Nanobody mutants against a Neisseria gonorrhoeae regulator

The target is a Cro/Cl family transcriptional regulator from Neisseria gonorrhoeae.

Target sequence: MDYVTVAAAWAREKLGGNLNKIQVITARGDSMEPTIENGDVMFVDTAVEAFDGDGLYLLWYIDGLKAKRLQSTVGGGLMIISDNSSYRTETVRGEDLNAVRIIGRIRGAWRLSQF

Starting nanobody, numbered sequentially along the chain: QVKLQESGGGLVQPGGSLRLSCASSVPLSEFLTLGWYRQAPGKQRELVAGIIGYDIPVYADSVKGRFTISRDDAKNTVFLQMNSLTTEDTAVYYCNAGRDADASGYRYWGQGTQVTVSS

Folding the sequences together gives this model.
Amino acid sequence: MDYVTVAAAWAREKLGGNLNKIQVITARGDSMEPTIENGDVMFVDTAVEAFDGDGLYLLWYIDGLKAKRLQSTVGGGLMIISDNSSYRTETVRGEDLNAVRIIGRIRGAWRLSQF
Amino acid sequence: QVKLQESGGGLVQPGGSLRLSCASSVPLSEFLTLGWYRQAPGKQRELVAGIIGYDIPVYADSVKGRFTISRDDAKNTVFLQMNSLTTEDTAVYYCNAGRDADASGYRYWGQGTQVTVSS
């Protein structure tokens, strides 16, 4: 993992005001296609350490880091959604919520097209 | 080829401290994540502490405030400082590293080091 340098005004507009908590992480895999594609550069707000509303999150599963969409349910559980429909949605509740650690909220992604 | 080797485990009394070390055969900067997991008898392996990127720590709730993960890039070594140990911290502790944020990523594991907390 390396650094990217961007204009501060652009970063505040797109990512919010607390830029020292934003981490730049390259996505691998296809589970969030087309929303996040393999090789996209994700901007992760690590000040968010718990679920704070429906959206995209970086999660630390027991078997590694994964980008997923989280959505609350009326029954008090949490849906873990891959935007690629080839992947199953998981619903976790109760003690199973401890199997997933929220690392941060994904605020945006940057796609570099190679020519 | 990546190799991870843990050391520093052992027997300790409740309330005591241990420092675990994990030596990497490659520079730590090659990894997106560095972490410590543990597995107690009859339980699933769980994340104890991790570092994402250069310096963003993550801790399990059960160890927050007692354990500190750190890295020394000059020594290619990750540390876990464990303070105020209780018998519930007894487990095999595994060092772990990964290069990717998603499922096809390579995760590298050490062989584990036993930590036993008993009076």

Each effect reported here rests on how a computer model rates the interface, so structures and outcomes alike are computed, not measured.

1. What happens when the starting nanobody takes V58M in CDR2 and D102W in CDR3? Prediction: The calculation disfavors the mutant. Originally, binder Val58 rests against target Trp60, Arg101 and Ile103, while binder Asp102 hydrogen-bonds to target Ser31 and pairs backbones with Leu65. The mutant cannot be placed reliably on the target. Both new side chains are larger and may crowd these sites, but neither is tested alone. The starting sequence remains the working design.

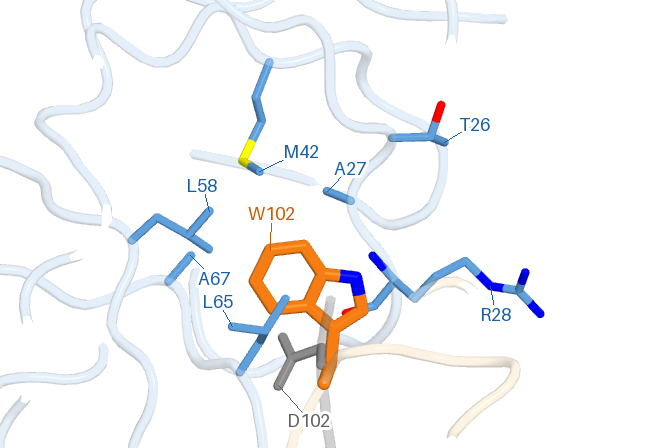
D102W near target Arg28, Met42 and Leu65, with the old side chain gray, the new one orange and target residues blue. Dashes in these pictures mark polar contacts in a single prediction; a bond that most other predictions lack is treated as absent in the text.

2. How do L34V in CDR1 and I56T in CDR2 affect the working design? Prediction: The computed effect is about neutral. Binder residue 34 only grazes target Trp60, whether leucine or valine. Binder Ile56 leans on target Gln23, and threonine replaces that packing with a hydrogen bond, apparently an even trade beside a polar residue. Binder Arg45 also gains contact with target Ile62. Neither swap is kept.

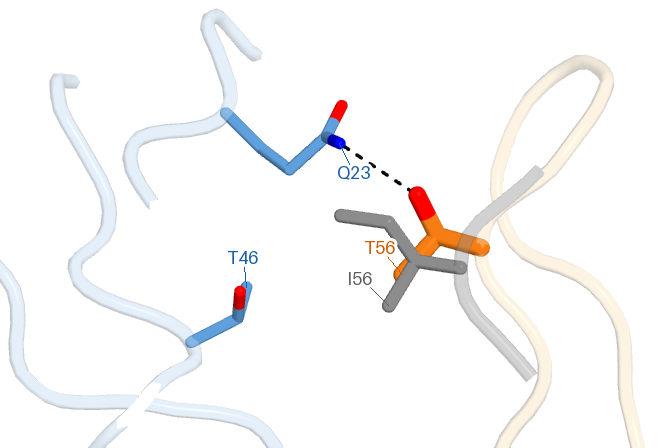
I56T with target Gln23 and Thr46.

3. What follows from I52P and Y59R, both in CDR2? Prediction: The pair is predicted to impair binding. Binder Ile52 sits on a hydrophobic patch formed by target Trp60, Leu65 and Ile103, and the backbone of binder Tyr59 hydrogen-bonds to target Arg101. The mutant's position is too uncertain to show new contacts. Proline may distort the loop, and the added arginine may be repelled by target Arg101. Both swaps are dropped.

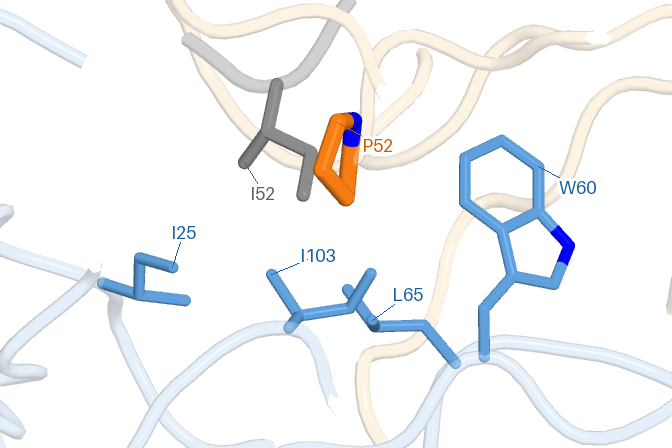
I52P with target Ile25, Trp60, Leu65 and Ile103.

4. How does CDR2 respond to I51P and G53P? Prediction: The predicted effect is negative. Binder Ile51 merely brushes target Trp60, as binder Gly53 does target Met1, yet the mutant finds no dependable placement. Proline restricts the backbone and removes its amide hydrogen, so two of them could misshape the stretch that presents binder Ile52 to the target. The working design stands.

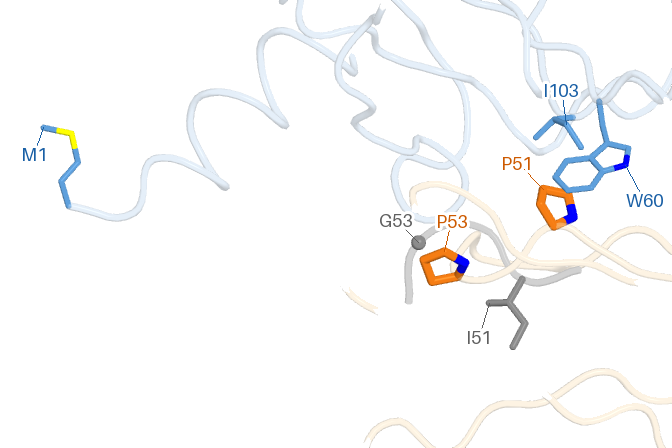
I51P and G53P with target Met1, Trp60 and Ile103.

5. What do S29K in CDR1 and R107E in CDR3 do together? Prediction: This mutant is disfavored by the calculation. Binder Ser29 has no consistent contact, whereas binder Arg107 lies against target Asp63 and Gly64. The model gives no trustworthy arrangement for the mutant. Glutamate would put a negative charge near target Asp63, a plausible cause, though the lysine may contribute. Neither swap is carried forward.

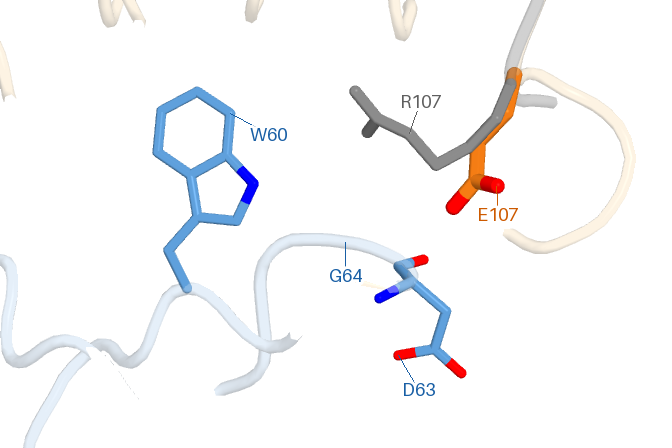
R107E, laid onto the earlier design's pose, with target Trp60, Asp63 and Gly64.

6. How does the nanobody fare with I56V and R107G? Prediction: Binding is predicted to suffer. Valine shortens the side chain resting on target Gln23, and glycine removes the one resting on target Asp63 and Gly64. No reliable complex emerges. Because the similarly sized threonine was tolerated at binder position 56 in mutant 2, suspicion falls mainly on the glycine. The swaps are set aside.

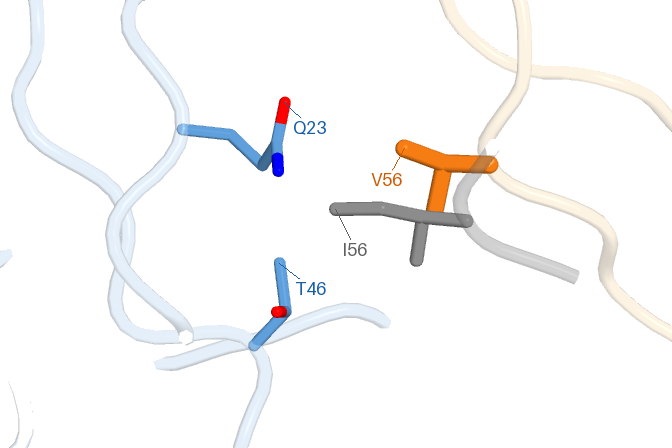
I56V with target Gln23 and Thr46.

7. What is the effect of I52V in CDR2 with A101V in CDR3? Prediction: The calculation favors this mutant. Binder Val52 still covers target Trp60, Leu65 and Ile103, as isoleucine did. Binder Ala101 offered a backbone hydrogen bond to target Lys66, and valine instead packs against target Leu58, Leu65 and Lys66. Burying more nonpolar surface is a likely source of the gain, although the swaps are not separated. Both enter the working design.

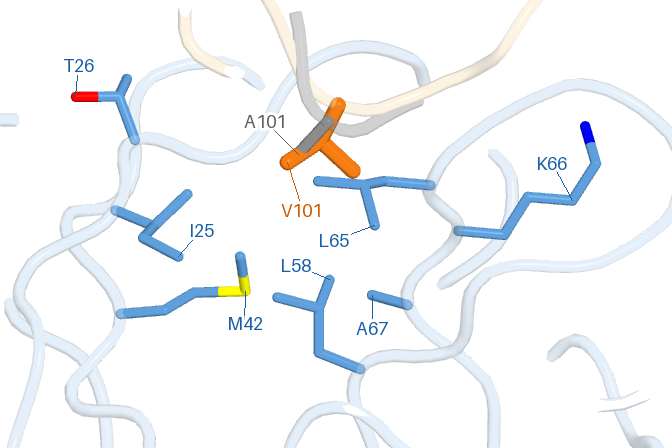
A101V with target Met42, Leu58, Leu65 and Lys66.

8. What comes of L32F and L34I in CDR1? Prediction: The pair is predicted to impair binding. Binder Phe32 meets target Ile25 and Leu65 just as leucine did, and residue 34 still only skims target Trp60. Elsewhere, binder Ile56 loses its packing on target Thr46, and binder Arg107 its packing on target Asp63. Binder Val101 and Asp102 gain backbone hydrogen bonds to target Lys66 and Arg28, but Asp102 comes near the like charge of target Asp30. This suggests an unhelpful shift across the interface, and the working design stays as it is.

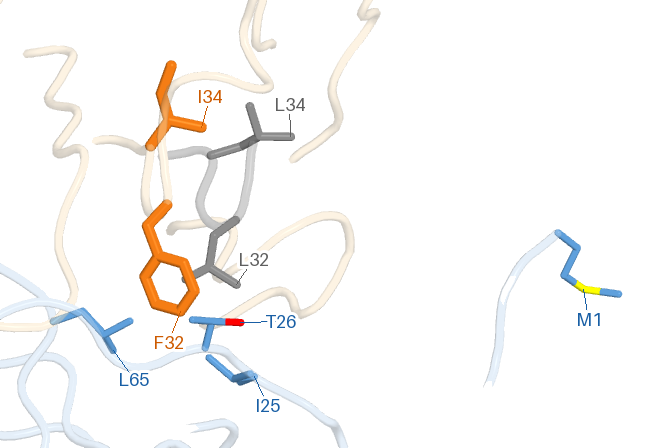
L32F and L34I with target Ile25, Thr26 and Leu65.

9. How do T33L and L34P, also in CDR1, compare with the working design? Prediction: The predicted effect is negative. Binder Leu33 retains threonine's contacts with target Trp60 and Leu65, while Pro34 makes no lasting contact. Binder Leu32 comes away from target Ile25, and binder Val52 from target Trp60 and Leu65. Gains elsewhere, including a salt bridge from binder Lys64 to target Glu49, apparently cannot repay that hydrophobic packing. Both swaps are discarded.

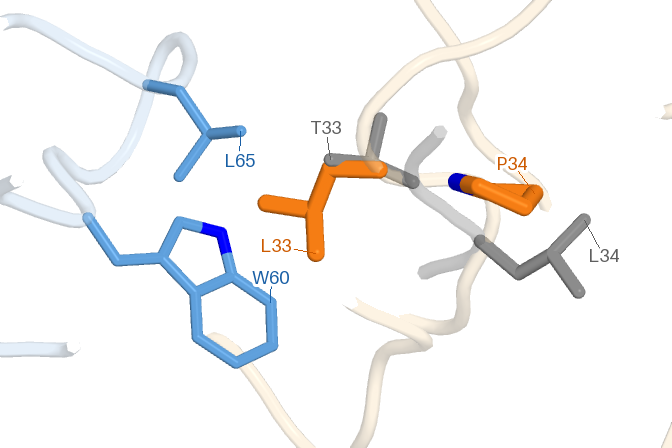
T33L and L34P with target Trp60 and Leu65.

10. What if T33L is paired with V101I? Prediction: The calculation disfavors the combination. Binder Leu33 again touches target Trp60 and Leu65. Binder Ile101 keeps target Leu65 but trades valine's contacts with Leu58 and Lys66 for Ala27, Arg28 and Met42. The longer side chain may sit less well, though the leucine could equally be responsible. The working design keeps Thr33 and Val101.

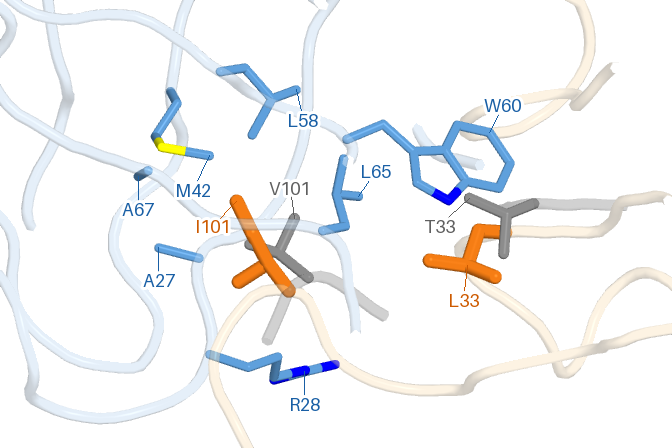
V101I and T33L with target Arg28, Met42, Trp60 and Leu65.

11. What results from T33F in CDR1 and V52Y in CDR2? Prediction: Binding is predicted to be greatly impaired. Binder Thr33 and Val52 both press on target Trp60 and Leu65, with Val52 also reaching Ile103. With aromatic rings at both positions, the model cannot settle on a placement. The likely reason is too much bulk over a patch that small side chains already cover. Neither swap is adopted.

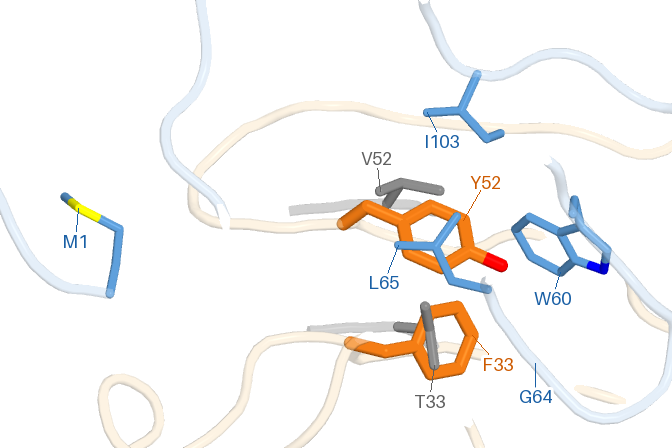
V52Y and T33F with target Trp60, Leu65 and Ile103.

12. What do P57T in CDR2 and R107N in CDR3 bring? Prediction: They are predicted to improve binding. Binder residue 57 has no stable target contact before or after. Binder Asn107 preserves the hydrogen bond that arginine makes to the backbone of target Asp63 in the working design, though it gives up the packing there. Binder Val101 now reaches target Met42, and binder Asp102 hydrogen-bonds to target Ser31. CDR3 may seat better, or losing proline may relax CDR2, and the two cannot be told apart. Both swaps join the working design.

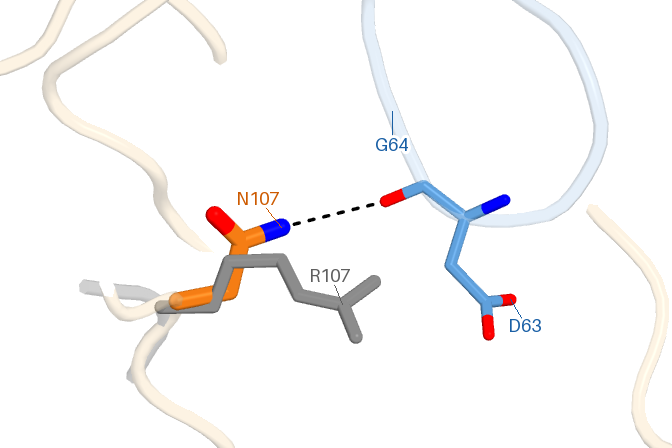
R107N with target Asp63 and Gly64.

13. How does T33L behave alongside Y59W? Prediction: The mutant is disfavored by the calculation. Binder Leu33 holds the usual contacts with target Trp60 and Leu65, but binder Trp59 loses tyrosine's backbone hydrogen bond to target Arg101 and hardly reaches it. That loss may matter. Leucine at position 33 has also now appeared in three disfavored mutants, though never alone. The working design is unchanged.

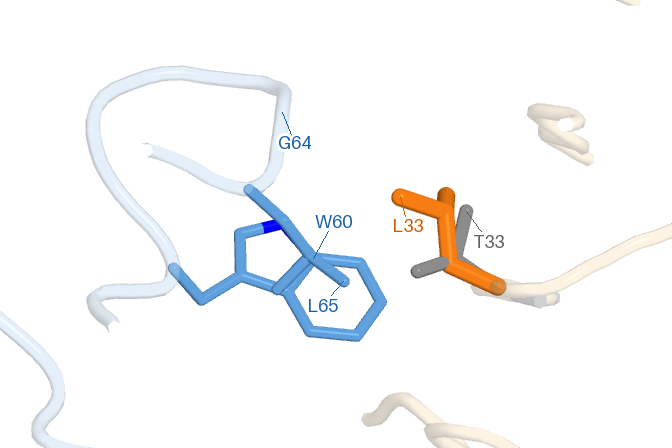
T33L with target Trp60, Gly64 and Leu65.

14. What is the outcome of Y59E with D102W? Prediction: The predicted effect is negative. Binder Glu59 keeps the backbone hydrogen bond to target Arg101. Binder Trp102 spreads over target Ala27, Arg28, Gly29, Lys66 and Ala67, but forfeits aspartate's hydrogen bond to target Ser31 and its backbone pairing with Leu65. Binder Val101 also leaves target Met42. Together with mutant 1, this suggests that the ring's broad contact is a poor substitute for those polar links. The swaps are not retained.

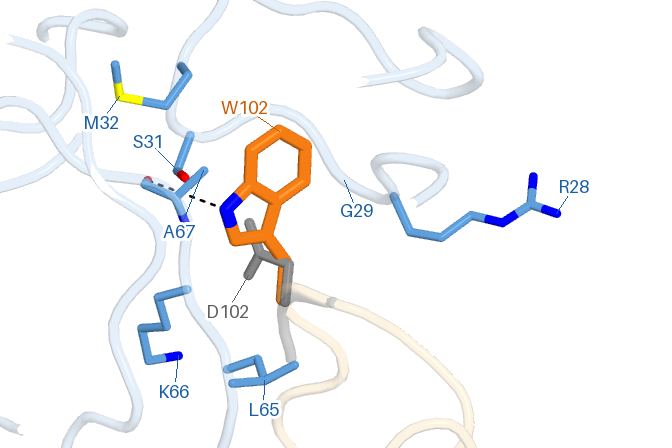
D102W with target Arg28, Gly29, Ser31, Lys66 and Ala67.

15. Where do T33N and Y59K leave the design? Prediction: Computed binding is essentially unchanged. Binder Asn33 lies on target Trp60 and Leu65 as threonine does, binder Lys59 maintains the hydrogen bond to target Arg101, and binder Val101 adds contact with target Ala67. A backbone bond need not depend on the side chain, which may explain why lysine is tolerated. That tolerance also weakens the case for charge repulsion in mutant 3. Neither swap is taken up.

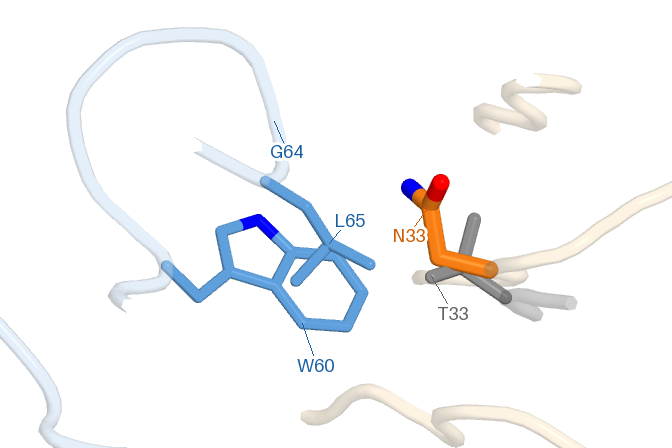
T33N with target Trp60, Gly64 and Leu65.

16. What happens with G53F and D55T in CDR2? Prediction: The calculation favors the pair. Binder Gly53 scarcely meets target Met1, whereas phenylalanine packs against target Gln23, Ile25, Thr46, Leu58 and Ile103. Binder residue 55 has no persistent contact in either form, and binder Val101 gains target Ile25. The ring probably fills a largely hydrophobic space that glycine left empty, though removing the charge of Asp55 may also help. Both swaps are kept.

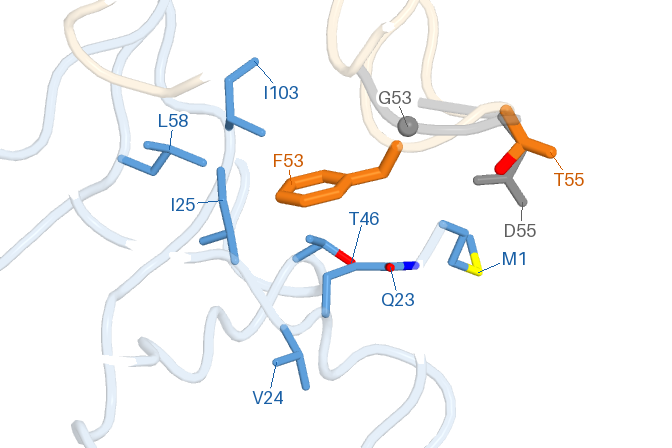
G53F and D55T with target Gln23, Ile25, Thr46, Leu58 and Ile103.

Mutant 16 is the best design overall, carrying I52V, G53F, D55T, P57T, A101V and R107N. The calculation favors it over the start by a wide margin, with moderate confidence in the modelled interface.

Final sequence: QVKLQESGGGLVQPGGSLRLSCASSVPLSEFLTLGWYRQAPGKQRELVAGIVFYTITVYADSVKGRFTISRDDAKNTVFLQMNSLTTEDTAVYYCNAGRDVDASGYNYWGQGTQVTVSS

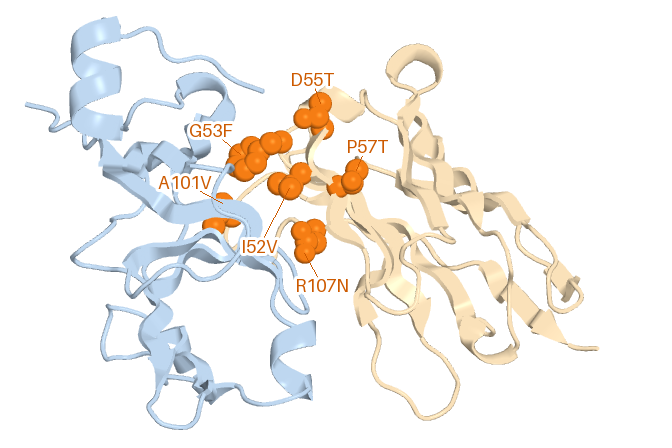
The whole final complex, with the target pale blue, the binder pale orange and side chains that differ from the start as orange spheres.

The predictions favor a binder that covers the target's hydrophobic strand residues with side chains of well-matched size. Around target Trp60 and Leu65, that means compact residues at binder positions 33 and 52, supported by Leu32, Leu47, Val58 and a hydrogen bond from Tyr37. An aromatic ring suits binder position 53, facing target Ile25, Leu58 and Ile103, and valine suits position 101, among target Ile25, Met42, Leu58 and Leu65.

Around this core, the favored design keeps polar links. Binder Asp100 forms a salt bridge with target Arg28, binder Asp102 pairs backbones with target Leu65, binder Asn107 hydrogen-bonds to the backbone of target Asp63, and the backbone at binder position 59 bonds to target Arg101.

The predictions argue against leucine at binder position 33, rings at 33 and 52 together, tryptophan at 102, glutamate or glycine at 107, and new prolines at 34 or 51 to 53. Since every swap was tested with a partner, these preferences for individual positions remain inferences.